# An antibody Fv against a predicted bacterial nucleotidyltransferase

The surface covered by the antibody ran from loops rich in polar and charged residues, across exposed strands, to a neighboring helical patch. It belonged to a predicted bacterial nucleotidyltransferase, possibly a single domain of that protein. All structures and binding effects described here were computed, and none was measured.

Target sequence: MNHGLSEKTVEEIKGIFREHAEIDQAILYGSRAKGSYDAGSDIDIALVGNSLSLKDLLQIRIEIESLNLPYTVDLVLYHNIQSQDLIDHMNRVGRVIYDRDSRVK

Starting Fv: VH: QVQLEQSGAEVKKPGSSVKVSCKASGPNFSRYLISWVRQAPGQGLEWMGRIFPMFGTTNYAQKFQGRVTFTADKSTATSYMELRSLKSEDTAVYYCARVDVSSDQTGMDVWGLGTTVTVSS VL: DIVMTQSPLSLPVIPGEPASISCRSSQSLLSRNGKNFLDWYLQKPGQSPQLLIYLASNRASGVPDRFSGSGSGTDFTLTISRVEAEDVGVYYCLQRLQTPAYTFGGGTKLEIK

Predicted complex (target, then binder):
Amino acid sequence: MNHGLSEKTVEEIKGIFREHAEIDQAILYGSRAKGSYDAGSDIDIALVGNSLSLKDLLQIRIEIESLNLPYTVDLVLYHNIQSQDLIDHMNRVGRVIYDRDSRVK
Amino acid sequence: QVQLEQSGAEVKKPGSSVKVSCKASGPNFSRYLISWVRQAPGQGLEWMGRIFPMFGTTNYAQKFQGRVTFTADKSTATSYMELRSLKSEDTAVYYCARVDVSSDQTGMDVWGLGTTVTVSS
Amino acid sequence: DIVMTQSPLSLPVIPGEPASISCRSSQSLLSRNGKNFLDWYLQKPGQSPQLLIYLASNRASGVPDRFSGSGSGTDFTLTISRVEAEDVGVYYCLQRLQTPAYTFGGGTKLEIK
Repeated sequence: MNHGLSEKTVEEIKGIFREHAEIDQAILYGSRAKGSYDAGSDIDIALVGNSLSLKDLLQIRIEIESLNLPYTVDLVLYHNIQSQDLIDHMNRVGRVIYDRDSRVK
Repeated sequence: QVQLEQSGAEVKKPGSSVKVSCKASGPNFSRYLISWVRQAPGQGLEWMGRIFPMFGTTNYAQKFQGRVTFTADKSTATSYMELRSLKSEDTAVYYCARVDVSSDQTGMDVWGLGTTVTVSS
Repeated sequence: DIVMTQSPLSLPVIPGEPASISCRSSQSLLSRNGKNFLDWYLQKPGQSPQLLIYLASNRASGVPDRFSGSGSGTDFTLTISRVEAEDVGVYYCLQRLQTPAYTFGGGTKLEIK
């Protein structure tokens, strides 16, 4: 993936997502999905899963913060996005970094 | 308001393939997960897999892995299921069904009318 | 794969009386966050399936309130408080916890006497 994150960082984040069956997919968007990032760029992730609550999102945030990553990880719930511009952005440049239904060996 | 229109019935010979279409009416096709479910005569429902058309990502039940391909065309809001190397036991009604990932309902809340595929020599 | 077992296989009822359909899974469907990944569907004669209940207990839009779902973990129940003639058909439970093989129960046929 051309998002400027180490394989270890991505796997640590995905490890947290695996513990939450409510997450169907995680979509990377923003500058890292476009390839226009710098070293300090945020990690913008939309969580797809329409059974996800705000309580679930807050818990996931807490768990990701415990990783002590040198990045700000911004999480949003996909079903809460009201901006059509953001939806269109994800359609163009979004990258699926986690898929619950995917078989990974 | 959303409807899934499926292609018509098919009669096929063993060893051939079939491609069933599923066209969604209404907006926001990019937000659907499209599942395919089949039902053999007198039998229950069997989940075959799903596609997320926004990214073209697919998941197939192990029983069908290698024989089925799901595709989607976002410009026409149409999903397709192609089943290859048909056998008589593939005779069934094939349904498409959606999950709207932006909805608070998490199940398959809209279904097509089904496409009957008959495999006989 | 998670095995879904429904009972009874056939359920003849008198209109106006209650009905109860059982679904049991070989493994717990309860997530870490307290959600049961179990849905109920009805297939009326000659029709496509329709969603009745999602996440064990939530009625889908447009479903009459005489339908209710209950249970947790491995044991789930669909209850119809007062059966009507239009409720005839085959009822299926579906587990959505284990991927990639979501599995349906074998079905329960509800018939009016």

Numbering is sequential along each chain. Antibody residues carry a VH or VL label, and unlabeled residues belong to the target. Each round was compared with the parent, the best design up to that point.

## Around Tyr78 and Asp101

The first round put threonine in place of VH Asn59 and histidine in place of VH Ser102, and the variant showed improved predicted binding. The serine had only grazed His79, whereas the larger histidine ring lay against both Tyr78 and His79. The threonine still packed on Asp101 but lacked the asparagine's hydrogen bond to its backbone. Elsewhere, VH Arg31 left Tyr78 and VH Arg50 lost its salt bridge to Asp99. The new ring packing may have outweighed these losses, though neither mutation was tried alone. This variant became the parent.

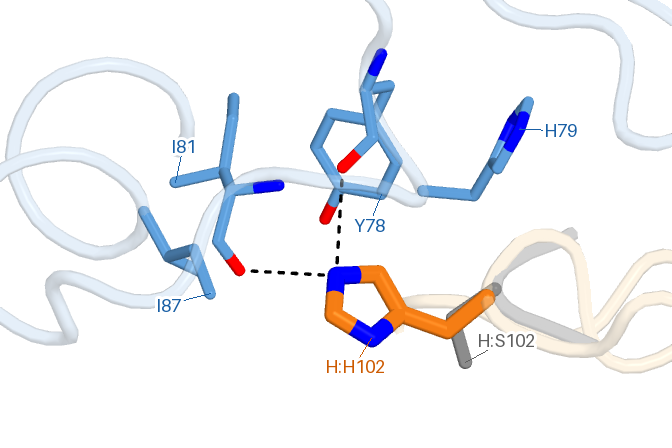
Histidine in place of VH Ser102 near Tyr78, His79, Ile81 and Ile87, with the old side chain gray, the new one orange and target residues blue. Each close-up shows one of several predicted models, with close polar atoms joined by dashes; the description keeps to bonds found in a majority of the models.

## Glu22 and its surroundings

Introducing glutamine in place of VL Ser31, glycine in place of VL Arg32 and tyrosine in place of VL Leu97 brought a steep decline in predicted binding. In the parent, the serine hydrogen-bonded to Glu22, the arginine packed on Glu19 and paired with Glu63, and the leucine's backbone bonded to Arg100. The variant could not be placed reliably on the target. Removing a positive charge from this acidic patch was one plausible cause.

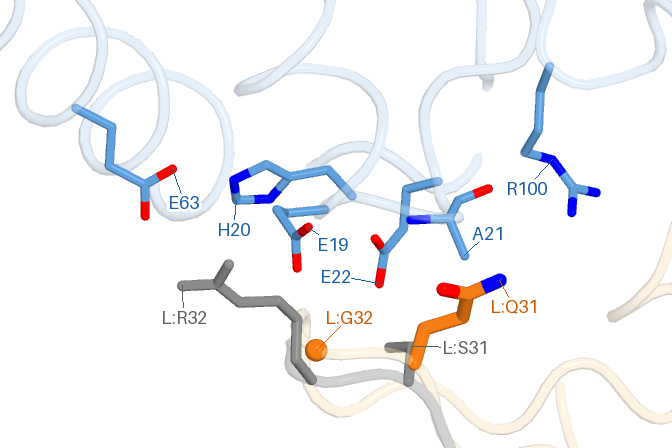
Glutamine in place of VL Ser31 and glycine in place of VL Arg32, overlaid on the parent's pose near Glu19, Glu22 and Glu63.

For glycine in place of VH Phe55 with histidine in place of VL Lys35, the predicted effect was strongly unfavorable. The phenylalanine had covered a nonpolar patch formed by Ile27, Gly94 and Val96, and the lysine had made salt bridges to Glu22 and Asp56. Glycine offers no side chain to bury, and histidine is shorter than lysine and mostly neutral. Either could have explained why no dependable pose emerged.

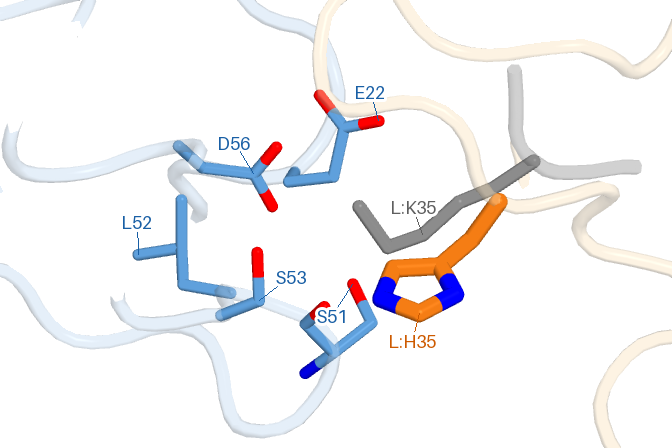
Histidine in place of VL Lys35, overlaid on the parent's pose near Glu22, Ser51 and Asp56.

What isoleucine in place of VH Asp104 and glycines in place of VL Lys35 and VL Pro100 did was sharply reduce predicted binding. The aspartate had only brushed Asn50, while the proline had rested on Arg103. With the pose uncertain, suspicion fell again on the missing lysine, although the added glycines may also have loosened their loops.

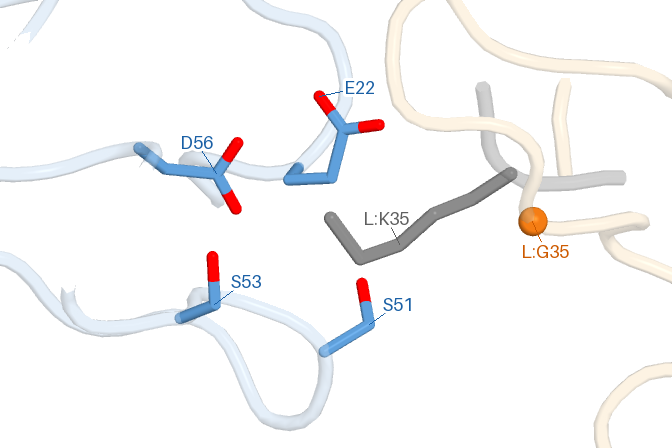
Glycine in place of VL Lys35, with Glu22, Ser51, Ser53 and Asp56.

The variant with alanine in place of VL Lys35 and glutamine in place of VL Pro100 showed much weaker predicted binding. It too lacked a credible pose. Like histidine and glycine, alanine could not span Glu22 and Asp56 with a positive charge. That pattern suggested the lysine mattered, but every replacement had come with other mutations.

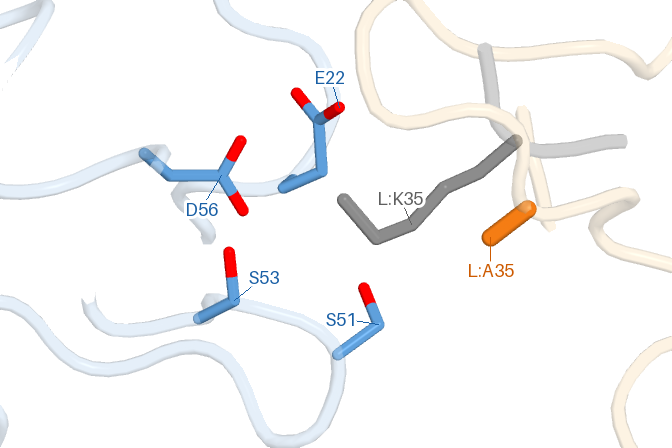
Alanine in place of VL Lys35, with Glu22, Ser51, Ser53 and Asp56.

## The Asn91 helix and the edges of the site

With asparagine in place of VH Ser30 and glycine in place of VL Leu97 came a large drop in predicted binding. The asparagine only skimmed Asn91, as the serine had, and the glycine kept the backbone hydrogen bond to Arg100. The contacts did not explain the drop, and the first round's design remained the parent.

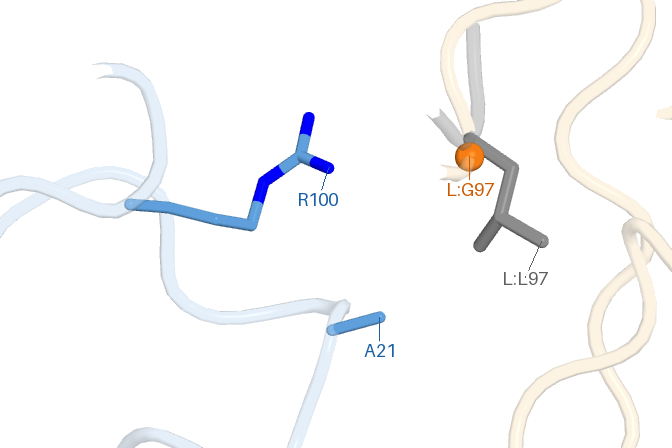
Glycine in place of VL Leu97, with Ala21 and Arg100.

The next round combined tyrosine in place of VH Ser30, leucine in place of VH Phe52 and serine in place of VH Val101, and the predicted effect was strongly favorable. The tyrosine reached across Ile87 and Asn91, covering helix surface that serine was too small to use. The leucine kept the phenylalanine's contact with Val48 but not with Gln25, and the new serine gave up the valine's packing on Val48 and Tyr78.

VH Asn28 gained a hydrogen bond to Gln84, and VH Arg31 bonded to Tyr78. Meanwhile CDR-H3 lost backbone bonds to Asn50, and VH His102 came off Tyr78. The smaller central side chains may have let CDR-H1 settle against the target. All three mutations were carried forward.

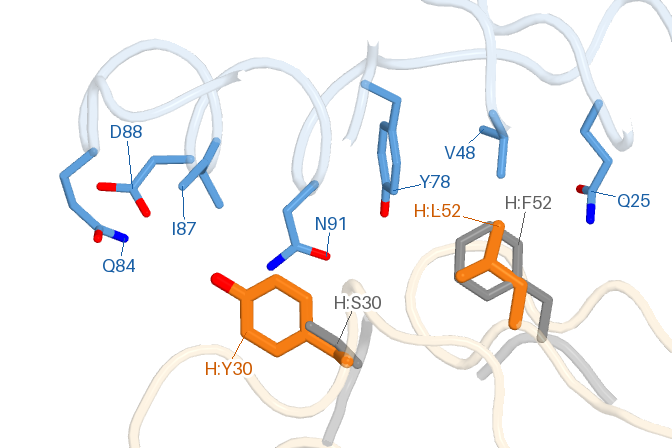
Tyrosine in place of VH Ser30 and leucine in place of VH Phe52, with Gln25, Val48, Tyr78, Ile87 and Asn91.

Histidines in place of VH Arg31 and VL Arg32, with valine in place of VL Ser31, greatly reduced predicted binding. The VH histidine packed on Tyr78 and Ile87 but lost the arginine's hydrogen bonds to Tyr78 and Ile81. In VL, valine had no hydroxyl for Glu22, and histidine did not reproduce the salt bridges to Glu19 and Glu63. VL Asn33 also lost its bond to His20. Polar anchoring thus appeared to weaken at both ends of the site.

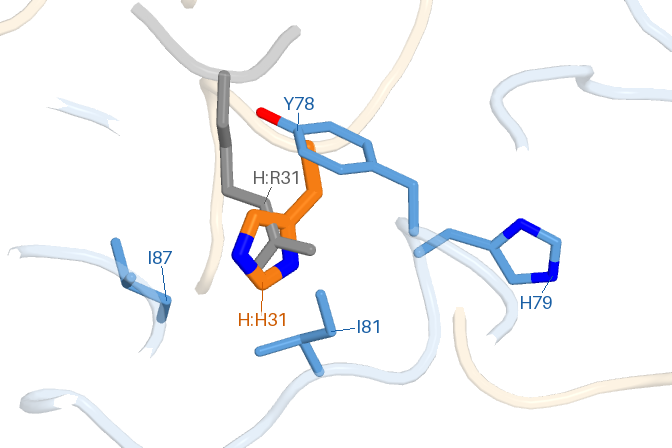
Histidine in place of VH Arg31, with Tyr78, His79, Ile81 and Ile87.

## The Asn50 loop and the exposed strands

The variant with serine in place of VH Thr106 and glycine in place of VL Arg96 showed better predicted binding. The serine packed on Asn50 and Ser51 as the threonine had. The glycine gave up the arginine's hydrogen bond to Ser51 and had only marginal contact with Arg100, while VL Leu55 came to rest on Ser51. Less bulk may have allowed a closer fit around this loop. The pair was kept in the new parent.

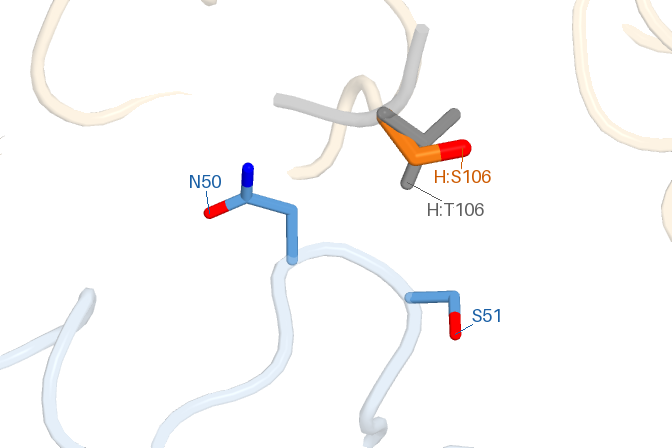
Serine in place of VH Thr106, with Asn50 and Ser51.

Introducing serines in place of VH Arg50 and VH Phe55, with aspartate in place of VH Ser106, caused a severe fall in predicted binding. No trustworthy pose was found. The arginine had paired with Asp24, Asp99 and Asp101, and the phenylalanine had covered Ile27, Gly94 and Val96. A small, neutral serine was unlikely to do either job, and the aspartate added negative charge near an already acidic surface.

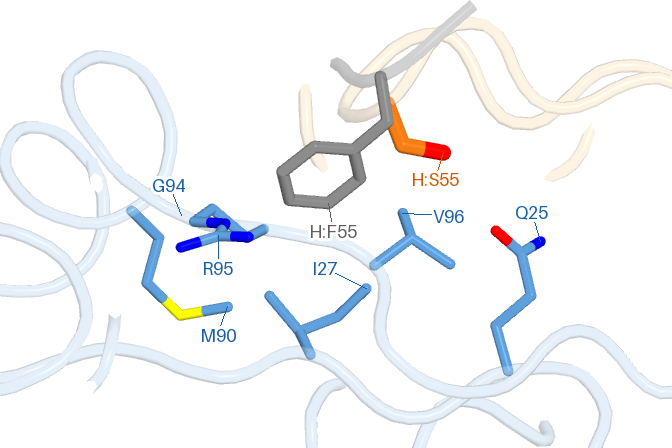
Serine in place of VH Phe55, overlaid on the parent's pose near Ile27, Gly94 and Val96.

For asparagine in place of VH Tyr30 with phenylalanine in place of VH Leu52, the predicted effect was unfavorable. The asparagine left Ile87 and scarcely reached Asn91, while the phenylalanine regained Gln25. CDR-H3 made contact again with Tyr78 and bonded to Asn50, but CDR-H1 lost hydrogen bonds to Gln84 and Tyr78. This largely reversed the earlier rearrangement, suggesting that the CDR-H1 contacts were the more valuable set.

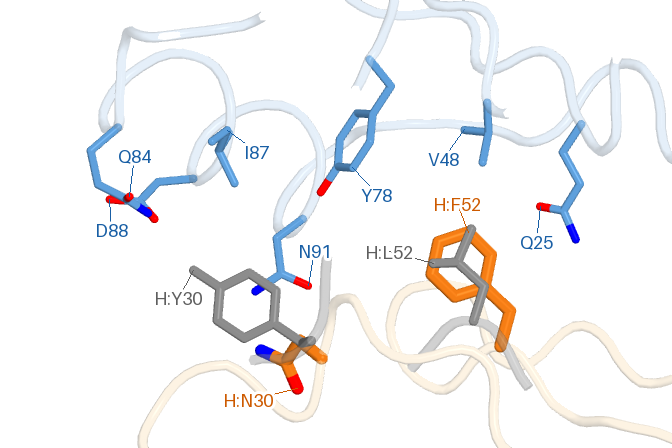
Asparagine in place of VH Tyr30 and phenylalanine in place of VH Leu52, with Gln25, Val48, Ile87 and Asn91.

What lysine in place of VH Thr57 and glutamine in place of VL Pro100 did was lower predicted binding substantially. The threonine had hydrogen-bonded to Gln25 and packed on it and on Val96, whereas the longer lysine lay against Asp99 without a salt bridge. The glutamine gained a bond to the backbone of Asp101, but CDR-H1 again lost bonds to Gln84 and Tyr78. A compact polar residue seemed to suit the strand surface better.

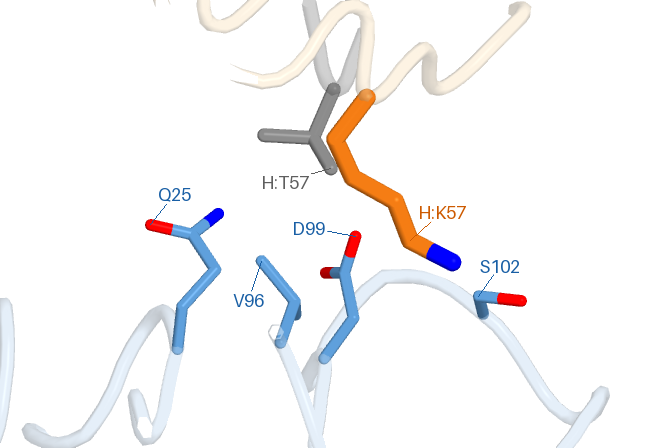
Lysine in place of VH Thr57, with Gln25, Val96 and Asp99.

## Packing around Ile87 and Val48

The variant with arginine in place of VH Tyr30 and proline in place of VL Phe37 showed far poorer predicted binding. It lacked the rings that had packed on Ile87 and Asn91 and on Glu22, and its placement was unresolved. Arginine may have been a poor partner for the nonpolar Ile87, or proline may have distorted CDR-L1.

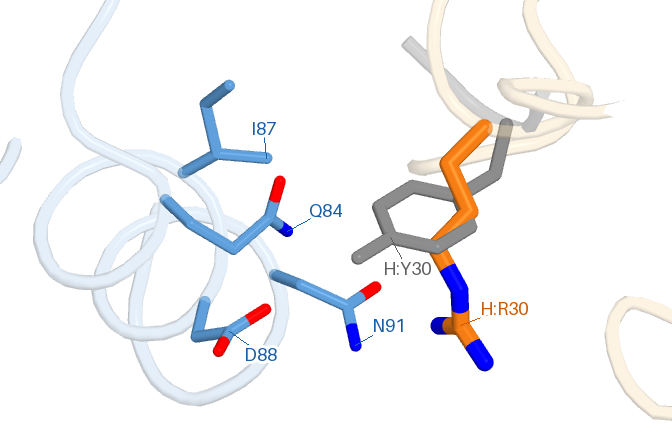
Arginine in place of VH Tyr30, with Gln84, Ile87, Asp88 and Asn91.

Restoring phenylalanine in place of VH Leu52 and asparagine in place of VH Thr59 gave a decline in predicted binding. The asparagine bonded to and packed on Asp101, as the threonine did in this parent. The phenylalanine added contact with Tyr78, yet VH Tyr30 left Asn91, and hydrogen bonds from VH Asn28 to Gln84 and VH Arg31 to Tyr78 disappeared. Both returns to phenylalanine had disturbed CDR-H1, which suggested that leucine left it more room.

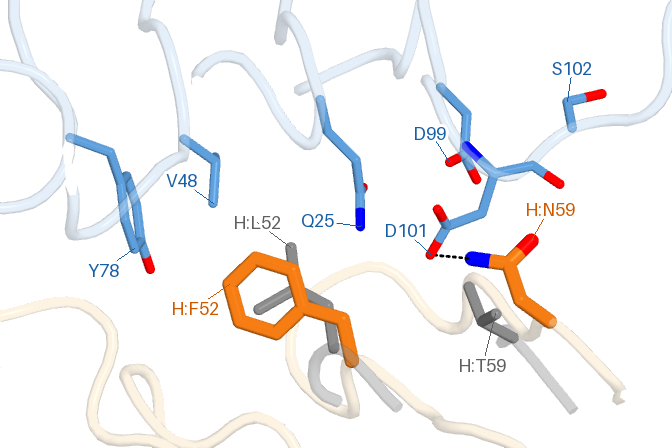
Phenylalanine in place of VH Leu52 and asparagine in place of VH Thr59, with Gln25, Val48, Tyr78 and Asp101.

## From Ser51 to Glu22

Leucine in place of VH Ser106 with glycine in place of VL Ser31 had a markedly unfavorable predicted effect. The leucine still packed on Asn50 and Ser51, but the glycine lost the hydrogen bond to Glu22. VL Lys35 also let go of Glu22, and VL Asn33 lost its bond to His20 while gaining one to Asp56. The serine hydroxyl may have helped hold CDR-L1 in register, although the leucine's bulk could also have shifted the loop.

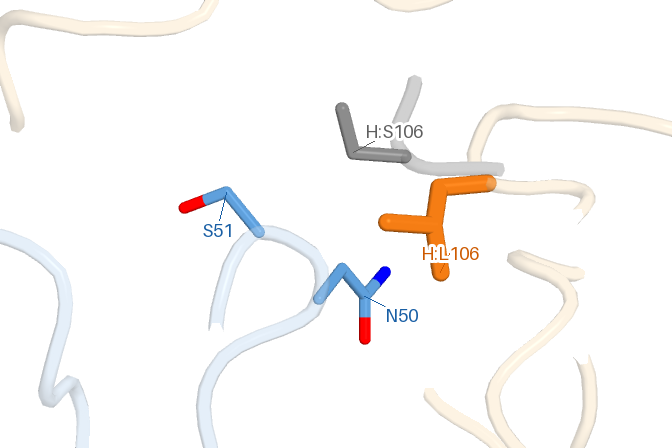
Leucine in place of VH Ser106, with Asn50 and Ser51.

Leucine in place of VH Phe55, tyrosine in place of VL Arg32 and aspartate in place of VL Asn33 cut predicted binding heavily. The model gave no convincing pose. The arginine had paired with Glu19, and the asparagine had bonded to His20 and Glu22, so the mutations removed a positive charge and added a negative one beside these glutamates. Leucine remained nonpolar but may have covered Ile27, Gly94 and Val96 less fully than the ring.

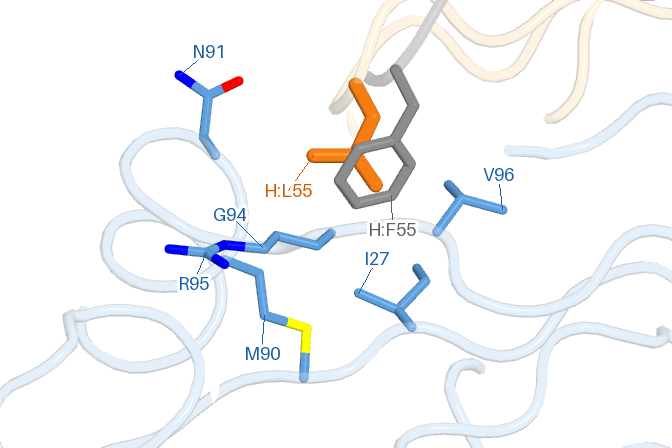
Leucine in place of VH Phe55, with Ile27, Met90, Gly94 and Val96.

## The resulting design

The best design came from the ninth round. It carried VH Tyr30, Leu52, Thr59, Ser101, His102 and Ser106, together with VL Gly96. Its interface was modelled with confidence, and its predicted binding was far better than that of the starting Fv.

Final Fv: VH: QVQLEQSGAEVKKPGSSVKVSCKASGPNFYRYLISWVRQAPGQGLEWMGRILPMFGTTTYAQKFQGRVTFTADKSTATSYMELRSLKSEDTAVYYCARVDSHSDQSGMDVWGLGTTVTVSS VL: DIVMTQSPLSLPVIPGEPASISCRSSQSLLSRNGKNFLDWYLQKPGQSPQLLIYLASNRASGVPDRFSGSGSGTDFTLTISRVEAEDVGVYYCLQGLQTPAYTFGGGTKLEIK

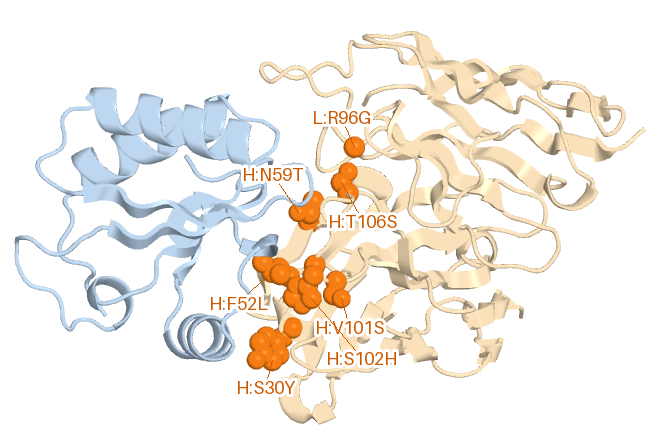
The final complex, with the target pale blue, the antibody pale orange and side chains that differ from the start shown as orange spheres.

## What the target wanted

Because mutations always came in groups, the preferences at single positions remained inferences. On the helical side, the predictions favored an aromatic ring at VH position 30 over Ile87 and Asn91, with VH Arg31 bonding to Tyr78 and Ile81. On the strands they favored VH Phe55 over the nonpolar patch, compact VH Thr57 at Gln25 and leucine rather than phenylalanine at VH position 52. Small residues at VH positions 101 and 106 and VL position 96 accompanied predicted gains.

The acidic patches were best met by long positive side chains: VH Arg50 at Asp24, Asp99 and Asp101, VL Arg32 at Glu19, and VL Lys35 between Glu22 and Asp56. VL Ser31 and VL Asn33 supplied neutral hydrogen-bond donors for Glu22. The predictions argued against removing those charges or donors, adding acids nearby, shrinking VH Phe55 or replacing VL Leu97, and against buying new contacts at the cost of CDR-H1's hold on the target.